Engineer: The target is the effector-associated constant component EACC1 from Pseudonocardiaceae, possibly a single domain of it: MIGKVWLLAQNEVHVAVVSDDHVLDSRSLLTALHDDDLRGLTPTLQRGDLDPENLGIVDEVIRMTVNPEVGAALAGALTTWLTTRRRAIRLRVKRRGKELELEAGSPRDAARIMDQIKDFLDEE

The starting design is a 71-residue minibinder: SKLDQFRRFARAMIRALGNPRLRARLRAEAERHAEEIRSLPDPDAKERAMKRAQRRLFEIVADEADRDDRD

Backbone model:
């Protein structure tokens, strides 16, 4: 019954991009996630928590709903996007109050990053 | 199915790449792996083959990036 536990556990995932130009990079990632093979995600850009010290600057967070049908494709898309930027970019992935932070040094990191995302999405 | 999951993964991955020659190579390689996955009778064997295929596709991307850096 492992798959049913996954469906019942609320599958909302938030992804934030940390980079020198996080607005541009967030929009690039959102575009990559609007893909015919990822239709079940319904990714939307939303404002993150306001930081009073930043005078109302709104961080951009991609919110999506992940189900077993598209989870591997999401992990693949995130991994491919991150490892092909050729710039220092970090992803913060949040699910059910837990956070995973990812950074790729090269495309050679892709298999490790793919496994990290899949394991994170499968956590209880 | 595992075959459907692999095909979704491969198509999404390939669309995220910008190099047309690399994309064409990966499409061909992905189809070879899809045939292997389809031919296996056991769900656990299909899962292992899918993970192997995913790793192989990423290796091809990394190898191509290394060649570009030398040029």
């Amino acid at each position: 019954m492992i798959g049913k536990v996954w469906l019942l556990a609320q599958n909302e995932v938030h992804v934030a991009v940390v980079s020198d130009d996080h607005v541009l990079d967030s929009r690039s990632l959102l575009t990559a996630l609007h893909d015919d093979d990822l239709r079940g995600l319904t990714p939307t850009l939303q404002r993150g928590d306001l930081d009073p010290e930043n005078l109302g600057i709104v961080d951009e967070v991609i919110r999506m709903t992940v189900n077993p049908e598209v989870g591997a494709a999401l992990a693949g898309a995130l991994t491919t996007w991150l490892t092909t930027r050729r710039r220092a970019i970090r992803l913060r992935v949040k699910r059910r109050g837990k956070e995973l932070e990812l950074e790729a040094g090269s495309p050679r990191d892709a298999a490790r990053i793919m496994d990290q995302i899949k394991d994170f999405l499968d956590e209880e | 199915s595992k075959l459907d999951q692999f095909r979704r993964f491969a198509r999404a991955m390939i669309r995220a790449l910008g190099n047309p020659r690399l994309r064409a190579r990966l499409r061909a390689e992905a189809e070879r792996h899809a045939e292997e996955i389809r031919s296996l009778p056991d769900p656990d064997a299909k899962e292992r083959a899918m993970k192997r295929a995913q790793r192989r596709l990423f290796e091809i991307v990394a190898d191509e990036a290394d060649r570009d850096d030398r040029d």

What does the site look like?

Analyst: It is mostly helical. Binder helix 1 lies against target G76, T80 and M114, with arginines reaching the acidic loop at target D35 and D37. Binder helix 3 covers target T79, P107 and A110 and forms salt bridges with target R86, R108 and D115. All structures and effects on binding here are computed predictions, not laboratory measurements.

Engineer: How do Q5Y and R55E together alter recognition of the target?

Analyst: Predicted recognition worsens, so the starting design remains the incumbent. Binder Q5 has no stable contact, whereas R55 pairs with target D115. The variant cannot be placed reliably. A glutamate facing that aspartate may be repelled, but the tyrosine could also contribute.

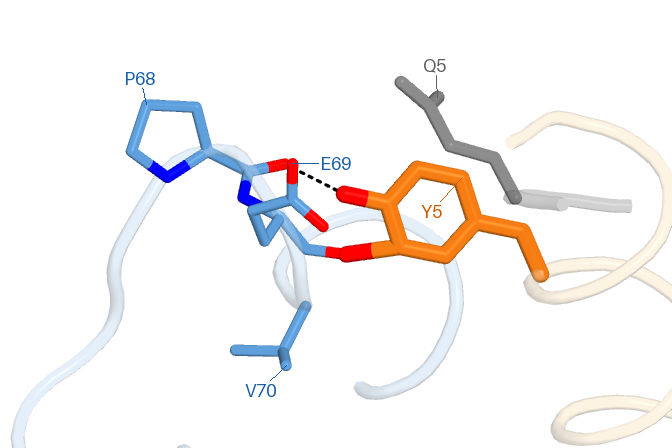
Q5Y near target P68, E69 and V70, with the old side chain gray, the new one orange and target residues blue. Here and below, any dashes link polar atoms that lie close in one sampled model; the description keeps to bonds found in a majority of the models.

Engineer: Is the R15N variant a poorer binder than the incumbent?

Analyst: No, it is predicted to be better, and R15N is kept. On helix 1, the arginine forms salt bridges with target D35 and D37. Asparagine gives these up but still rests against D35 and hydrogen-bonds to it, while binder R8 loses its packing against target D37. A short, neutral polar group may fit this loop better.

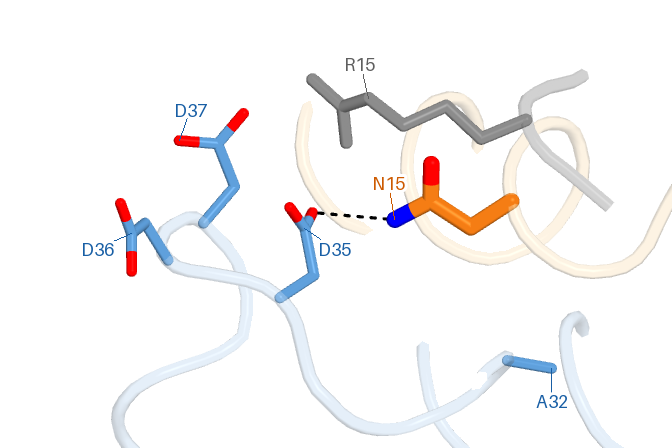
R15N beside target A32, D35, D36 and D37.

Engineer: Might A62W be expected to bind more poorly?

Analyst: Yes, far poorer binding is expected, so alanine stays. This helix 3 residue sits against target P107 and R108, and with tryptophan no dependable binding arrangement emerges. The indole probably overfills a space suited to a methyl group.

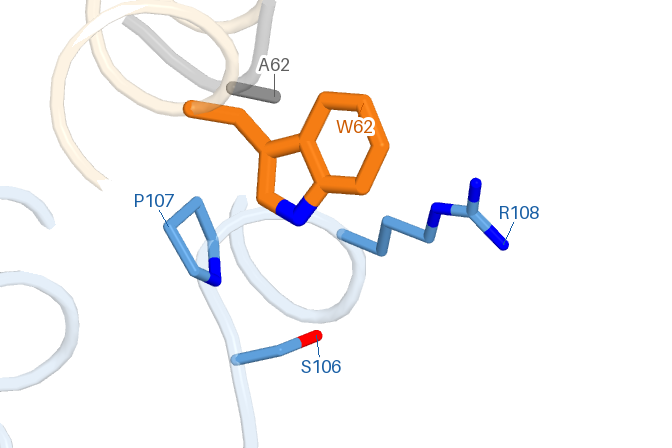
A62W beside target S106, P107 and R108.

Engineer: Quick check on M13L: gain, loss, or wash?

Analyst: A large predicted loss, and the edit is dropped. Binder M13, on helix 1, leans on target T80, while the leucine variant has no trustworthy pose. Both residues are hydrophobic, so methionine's flexible, unbranched shape may be what matters.

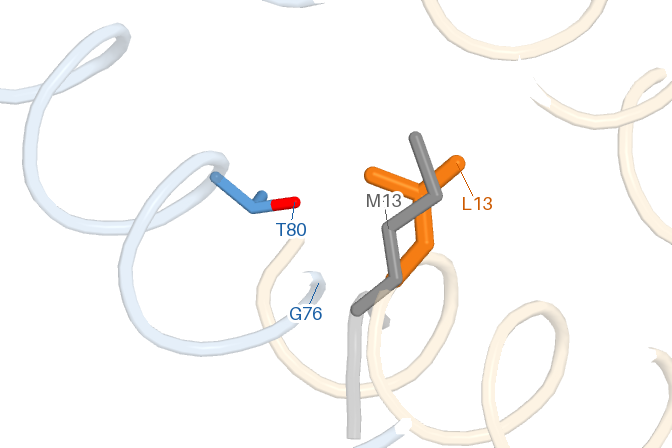
M13L near target G76 and T80.

Engineer: Determine whether binding rises after F58Y with A62F.

Analyst: No, predicted binding falls sharply, and neither is kept. Binder F58, on helix 3, covers target T79, A110 and M114, one turn from binder A62. The variant's placement is uncertain. A hydroxyl on that largely nonpolar patch could be costly, as could a second ring crowding target P107.

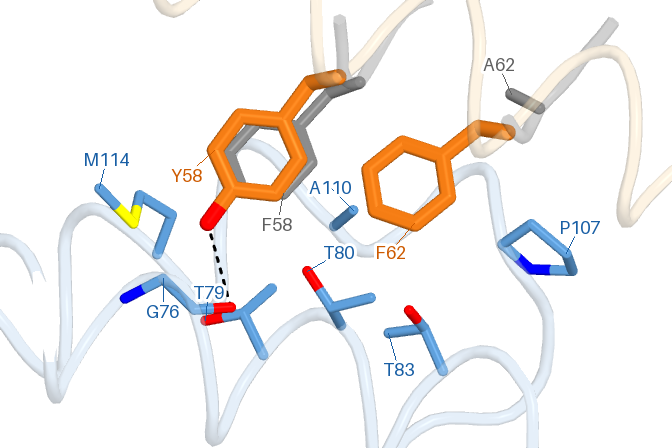
F58Y and A62F with target T79, P107, A110 and M114.

Engineer: Does F58A with A62H improve affinity?

Analyst: No, computed affinity is about steady, and the incumbent stands. Binder A58 meets target A110 and A111, while H62 only grazes target R108 through A110. The salt bridge from binder D63 to target R108 goes, but new contacts include binder Q54 against target M114. Shrinking position 58 may let the interface resettle around a larger residue at 62.

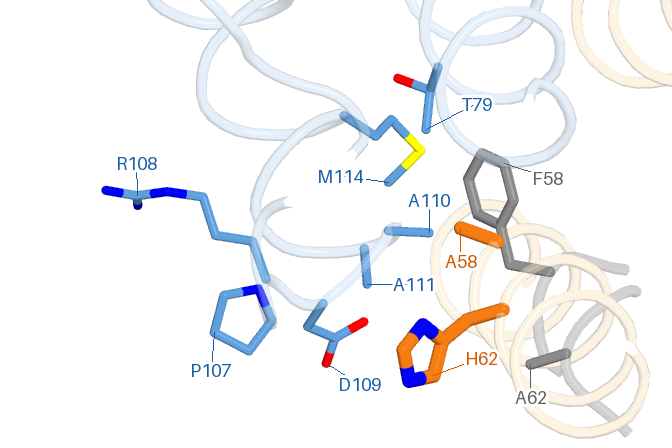
F58A and A62H with target T79, R108, A110, A111 and M114.

Engineer: How does A12F alter recognition?

Analyst: Modelled recognition worsens greatly, so the edit is discarded. Binder A12, on helix 1, nestles against target L38 and A73. Phenylalanine reaches target D35, L38 and A77, but binder A16 and L17 leave target T80, and binder A65 leaves target P107. The ring seems to wedge the surfaces apart.

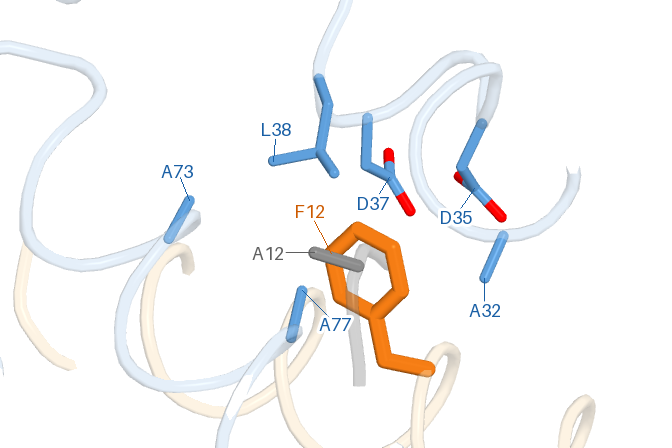
A12F among target D35, L38, A73 and A77.

Engineer: Is the variant with A12G and Q54E a poorer binder than the incumbent?

Analyst: No, it is a better binder in the prediction, and both edits carry forward. Binder G12 only brushes the target, while binder R11 and M13 gain contact with target L38 and G76, respectively. On helix 3, Q54 hardly reaches target A72, whereas E54 lies against target M114 and forms a salt bridge with K118. Closer approach, charge pairing or both could explain the gain.

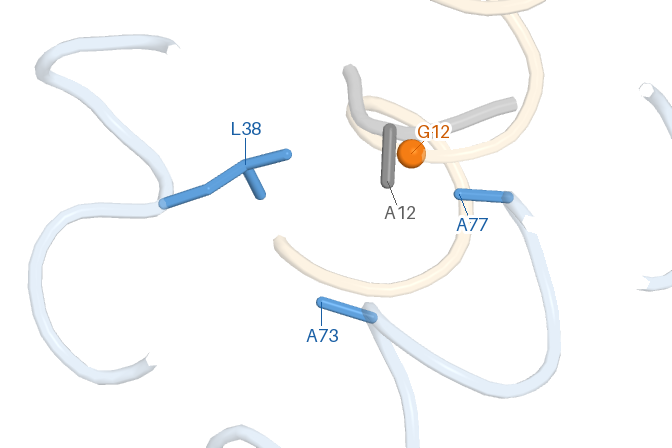
A12G facing target L38, A73 and A77.

Engineer: Might Q5R be expected to weaken binding?

Analyst: No, similar binding is expected, and Q5 stays. Either side chain at this helix 1 position merely skims target A72, so the added charge finds no partner.

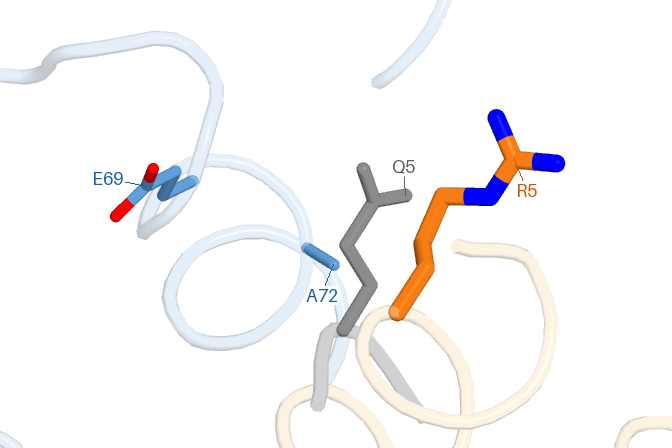
Q5R near target E69 and A72.

Engineer: A65L: gain, loss, or wash?

Analyst: A predicted gain, and L65 joins the incumbent. Before the edit, this helix 3 alanine offers a backbone hydrogen bond to target R86. Leucine extends to target T84 and P107, probably burying nonpolar surface that a methyl group covers poorly.

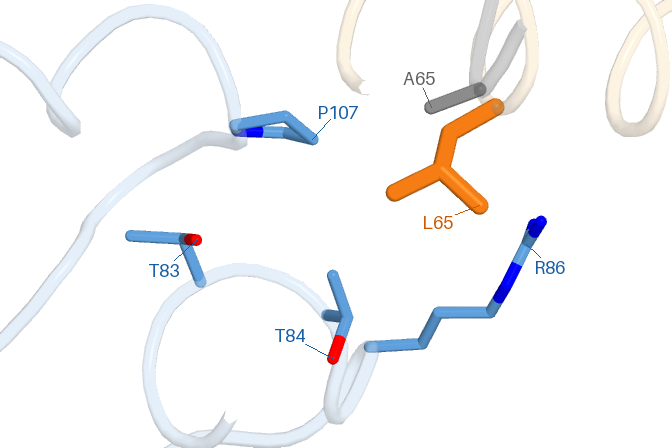
A65L with target T83, T84, R86 and P107.

Engineer: Determine whether binding rises after M13S with D63E.

Analyst: No, computed binding falls steeply, and both are rejected. Binder S13 still touches target G76 and hydrogen-bonds to its backbone, while its own backbone bonds to target T80. On helix 3, E63 loses the salt bridge that D63 makes with target R108. Binder A16 also parts from target W81. The new hydrogen bonds apparently cannot offset such losses, though neither edit can be blamed alone.

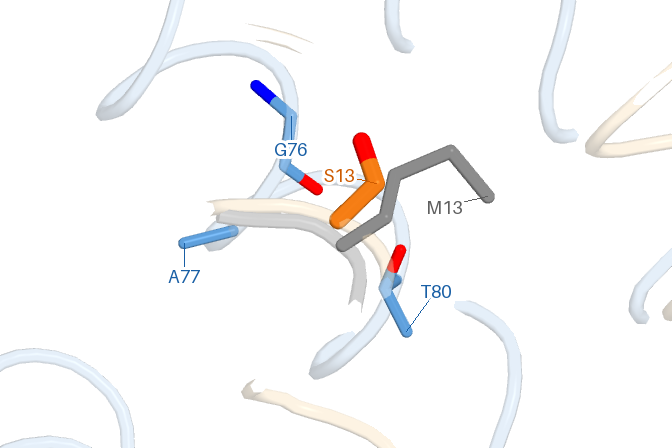
M13S beside target G76, A77 and T80.

Engineer: Does R8I with D69W improve affinity?

Analyst: No, predicted affinity drops, so the incumbent holds. Binder R8, on helix 1, now holds target E69 through a salt bridge and a bond to its backbone. Isoleucine offers only nonpolar contact with target L38 and A73. On helix 3, binder W69 lies against target R86 and P107 but surrenders the aspartate's salt bridge to R86. Each edit trades a charge pair for packing, and either could be responsible.

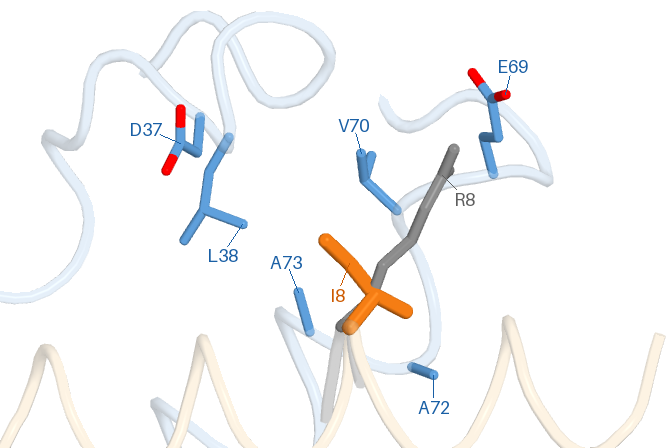
R8I near target L38, E69 and A73.

Engineer: How do F9Y and D68T alter recognition?

Analyst: Predicted recognition becomes much worse, and neither is retained. Binder F9, on helix 1, spans target A72, A75, G76, M114 and K118, of which tyrosine keeps only G76 and M114. On helix 3, T68 touches target R86 without the salt bridge of D68. Binder M13, E54 and A62 lose packing too. The hydroxyl may be hard to bury, but its effect is not isolated.

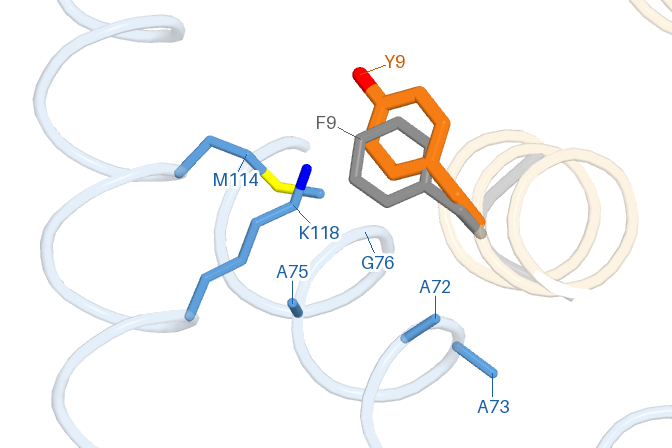
F9Y among target A72, A75, G76, M114 and K118.

Engineer: Is the F9L variant a poorer binder than the incumbent?

Analyst: No, it is modelled as roughly equivalent, and F9 stays. Leucine covers less surface but still meets target A72 and M114, suggesting that this patch needs nonpolar contact more than an aromatic ring.

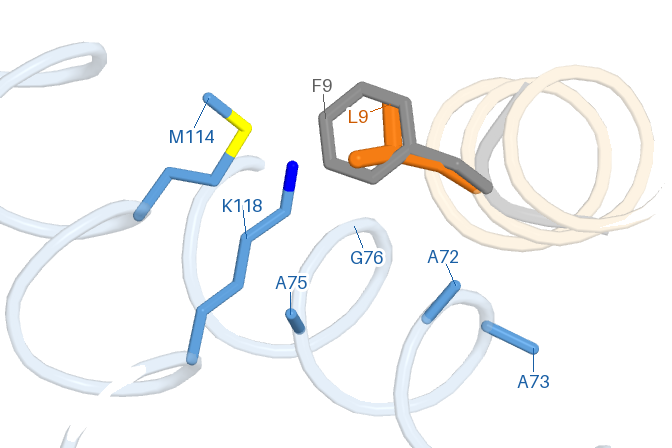
F9L with target A72, G76 and M114.

Engineer: Might N15R with L65E be expected to bind more poorly?

Analyst: Yes, much poorer binding is expected, and the pair is dropped. Binder R15 regains a salt bridge with target D35 and bonds to the backbone of target H34, where N15 uses that of target A32. Binder E65 keeps target P107 but loses T84. Both edits remove earlier gains, and a carboxylate probably suits leucine's patch poorly.

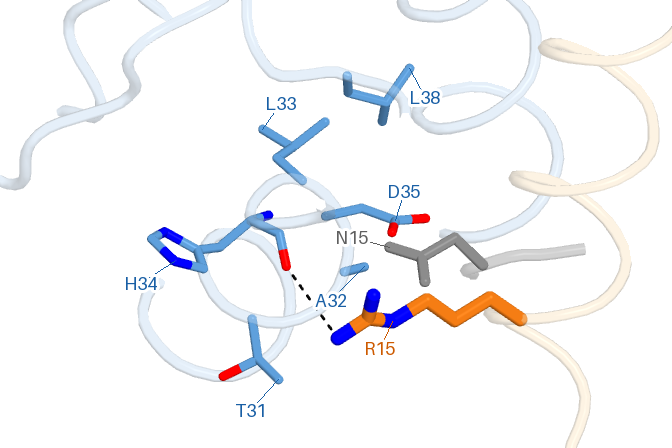
N15R beside target A32, H34 and D35.

Engineer: Quick check on G12A with E54F: gain, loss, or wash?

Analyst: A large computed loss, so G12 and E54 remain. Binder A12 touches target A73, and F54 keeps target M114 but cannot form the salt bridge with K118. Binder R8 loses packing against target E69, as does binder F9 against target A72 and A75. The restored methyl may displace helix 1, though the missing charge could matter as much.

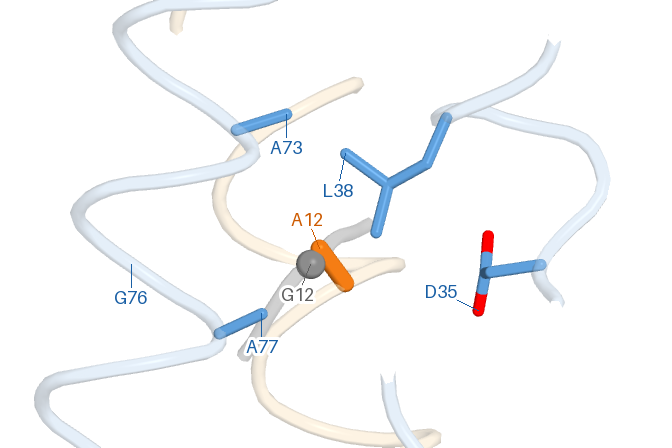
G12A facing target L38, A73, G76 and A77.

Engineer: Determine whether binding rises after R8E.

Analyst: No, it stays about flat in the prediction, and the edit is not adopted. Glutamate makes only glancing contact with target E69, A72 and A73. The arginine's bonds to E69 disappear, along with the salt bridge from binder R11 to target D37. The contacts do not explain why this costs so little.

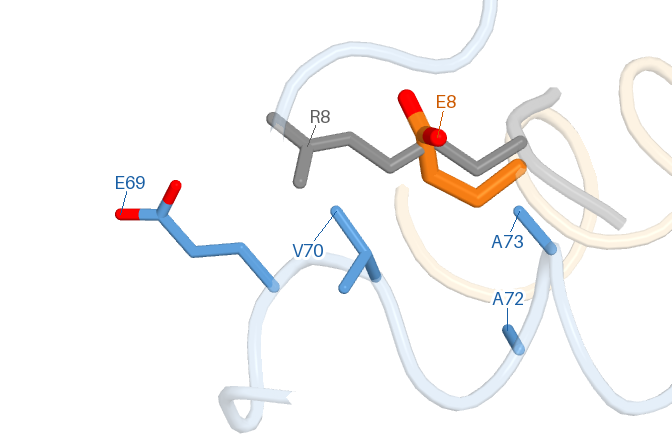
R8E near target E69, V70, A72 and A73.

Engineer: Does D4R with R8Y improve affinity?

Analyst: Yes, predicted affinity improves, and both are kept. On helix 1, D4 has no lasting contact, whereas R4 takes over the salt bridge with target E69. Binder Y8 settles against target L38, E69, V70 and A73 and hydrogen-bonds to the backbone of target R39. Binder Q5 gains contact with target P68 and E69, though binder D68 loses its bridge to target R86. Splitting charge pairing and packing between two positions may help, but neither edit is tested alone.

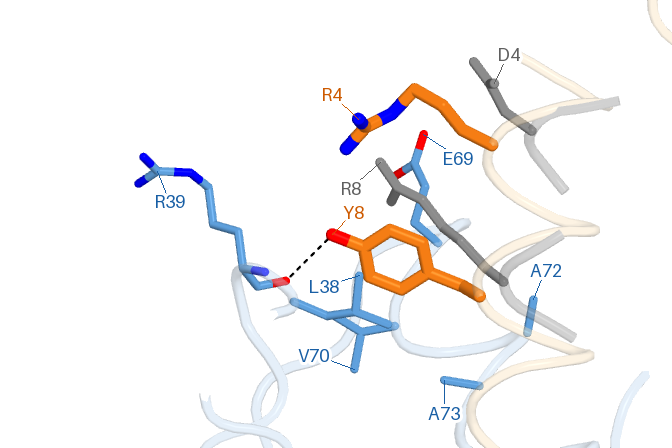
R8Y and D4R with target L38, R39, E69, V70 and A73.

Engineer: Which design is best overall?

Analyst: The one carrying D4R, R8Y, A12G, R15N, Q54E and A65L. It is predicted to bind far better than the start, with a confidently modelled interface: SKLRQFRYFARGMINALGNPRLRARLRAEAERHAEEIRSLPDPDAKERAMKRAERRLFEIVADELDRDDRD

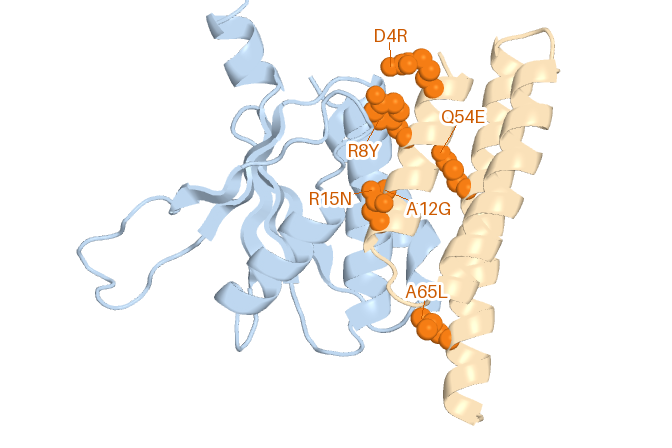
The final complex, with the target pale blue, the binder pale orange and side chains that differ from the start as orange spheres.

Engineer: What does this target want from a binder?

Analyst: On binder helix 1, the predictions favor arginine at 4 facing target E69, together with tyrosine at 8 against target L38 and V70. They favor phenylalanine or leucine at 9, very little bulk at 12, methionine at 13, and asparagine at 15 beside target D35.

On helix 3, they favor a nonpolar center of F58, a small A62 and L65, covering target T79, T84, P107 and M114. Complementary charges surround it: binder E54 with target K118, binder R55 with target D115, binder D63 and D66 with target R108, and binder D69 with target R86. Support for these pairs comes only from contacts and combined edits.

The predictions argue against a large ring at 12, or at 62 while 58 is also bulky, and against replacing M13 even with leucine. Less certainly, since each comes with another edit, they disfavor tyrosine at 9, glutamate at 65 and giving up the salt bridges of helix 3.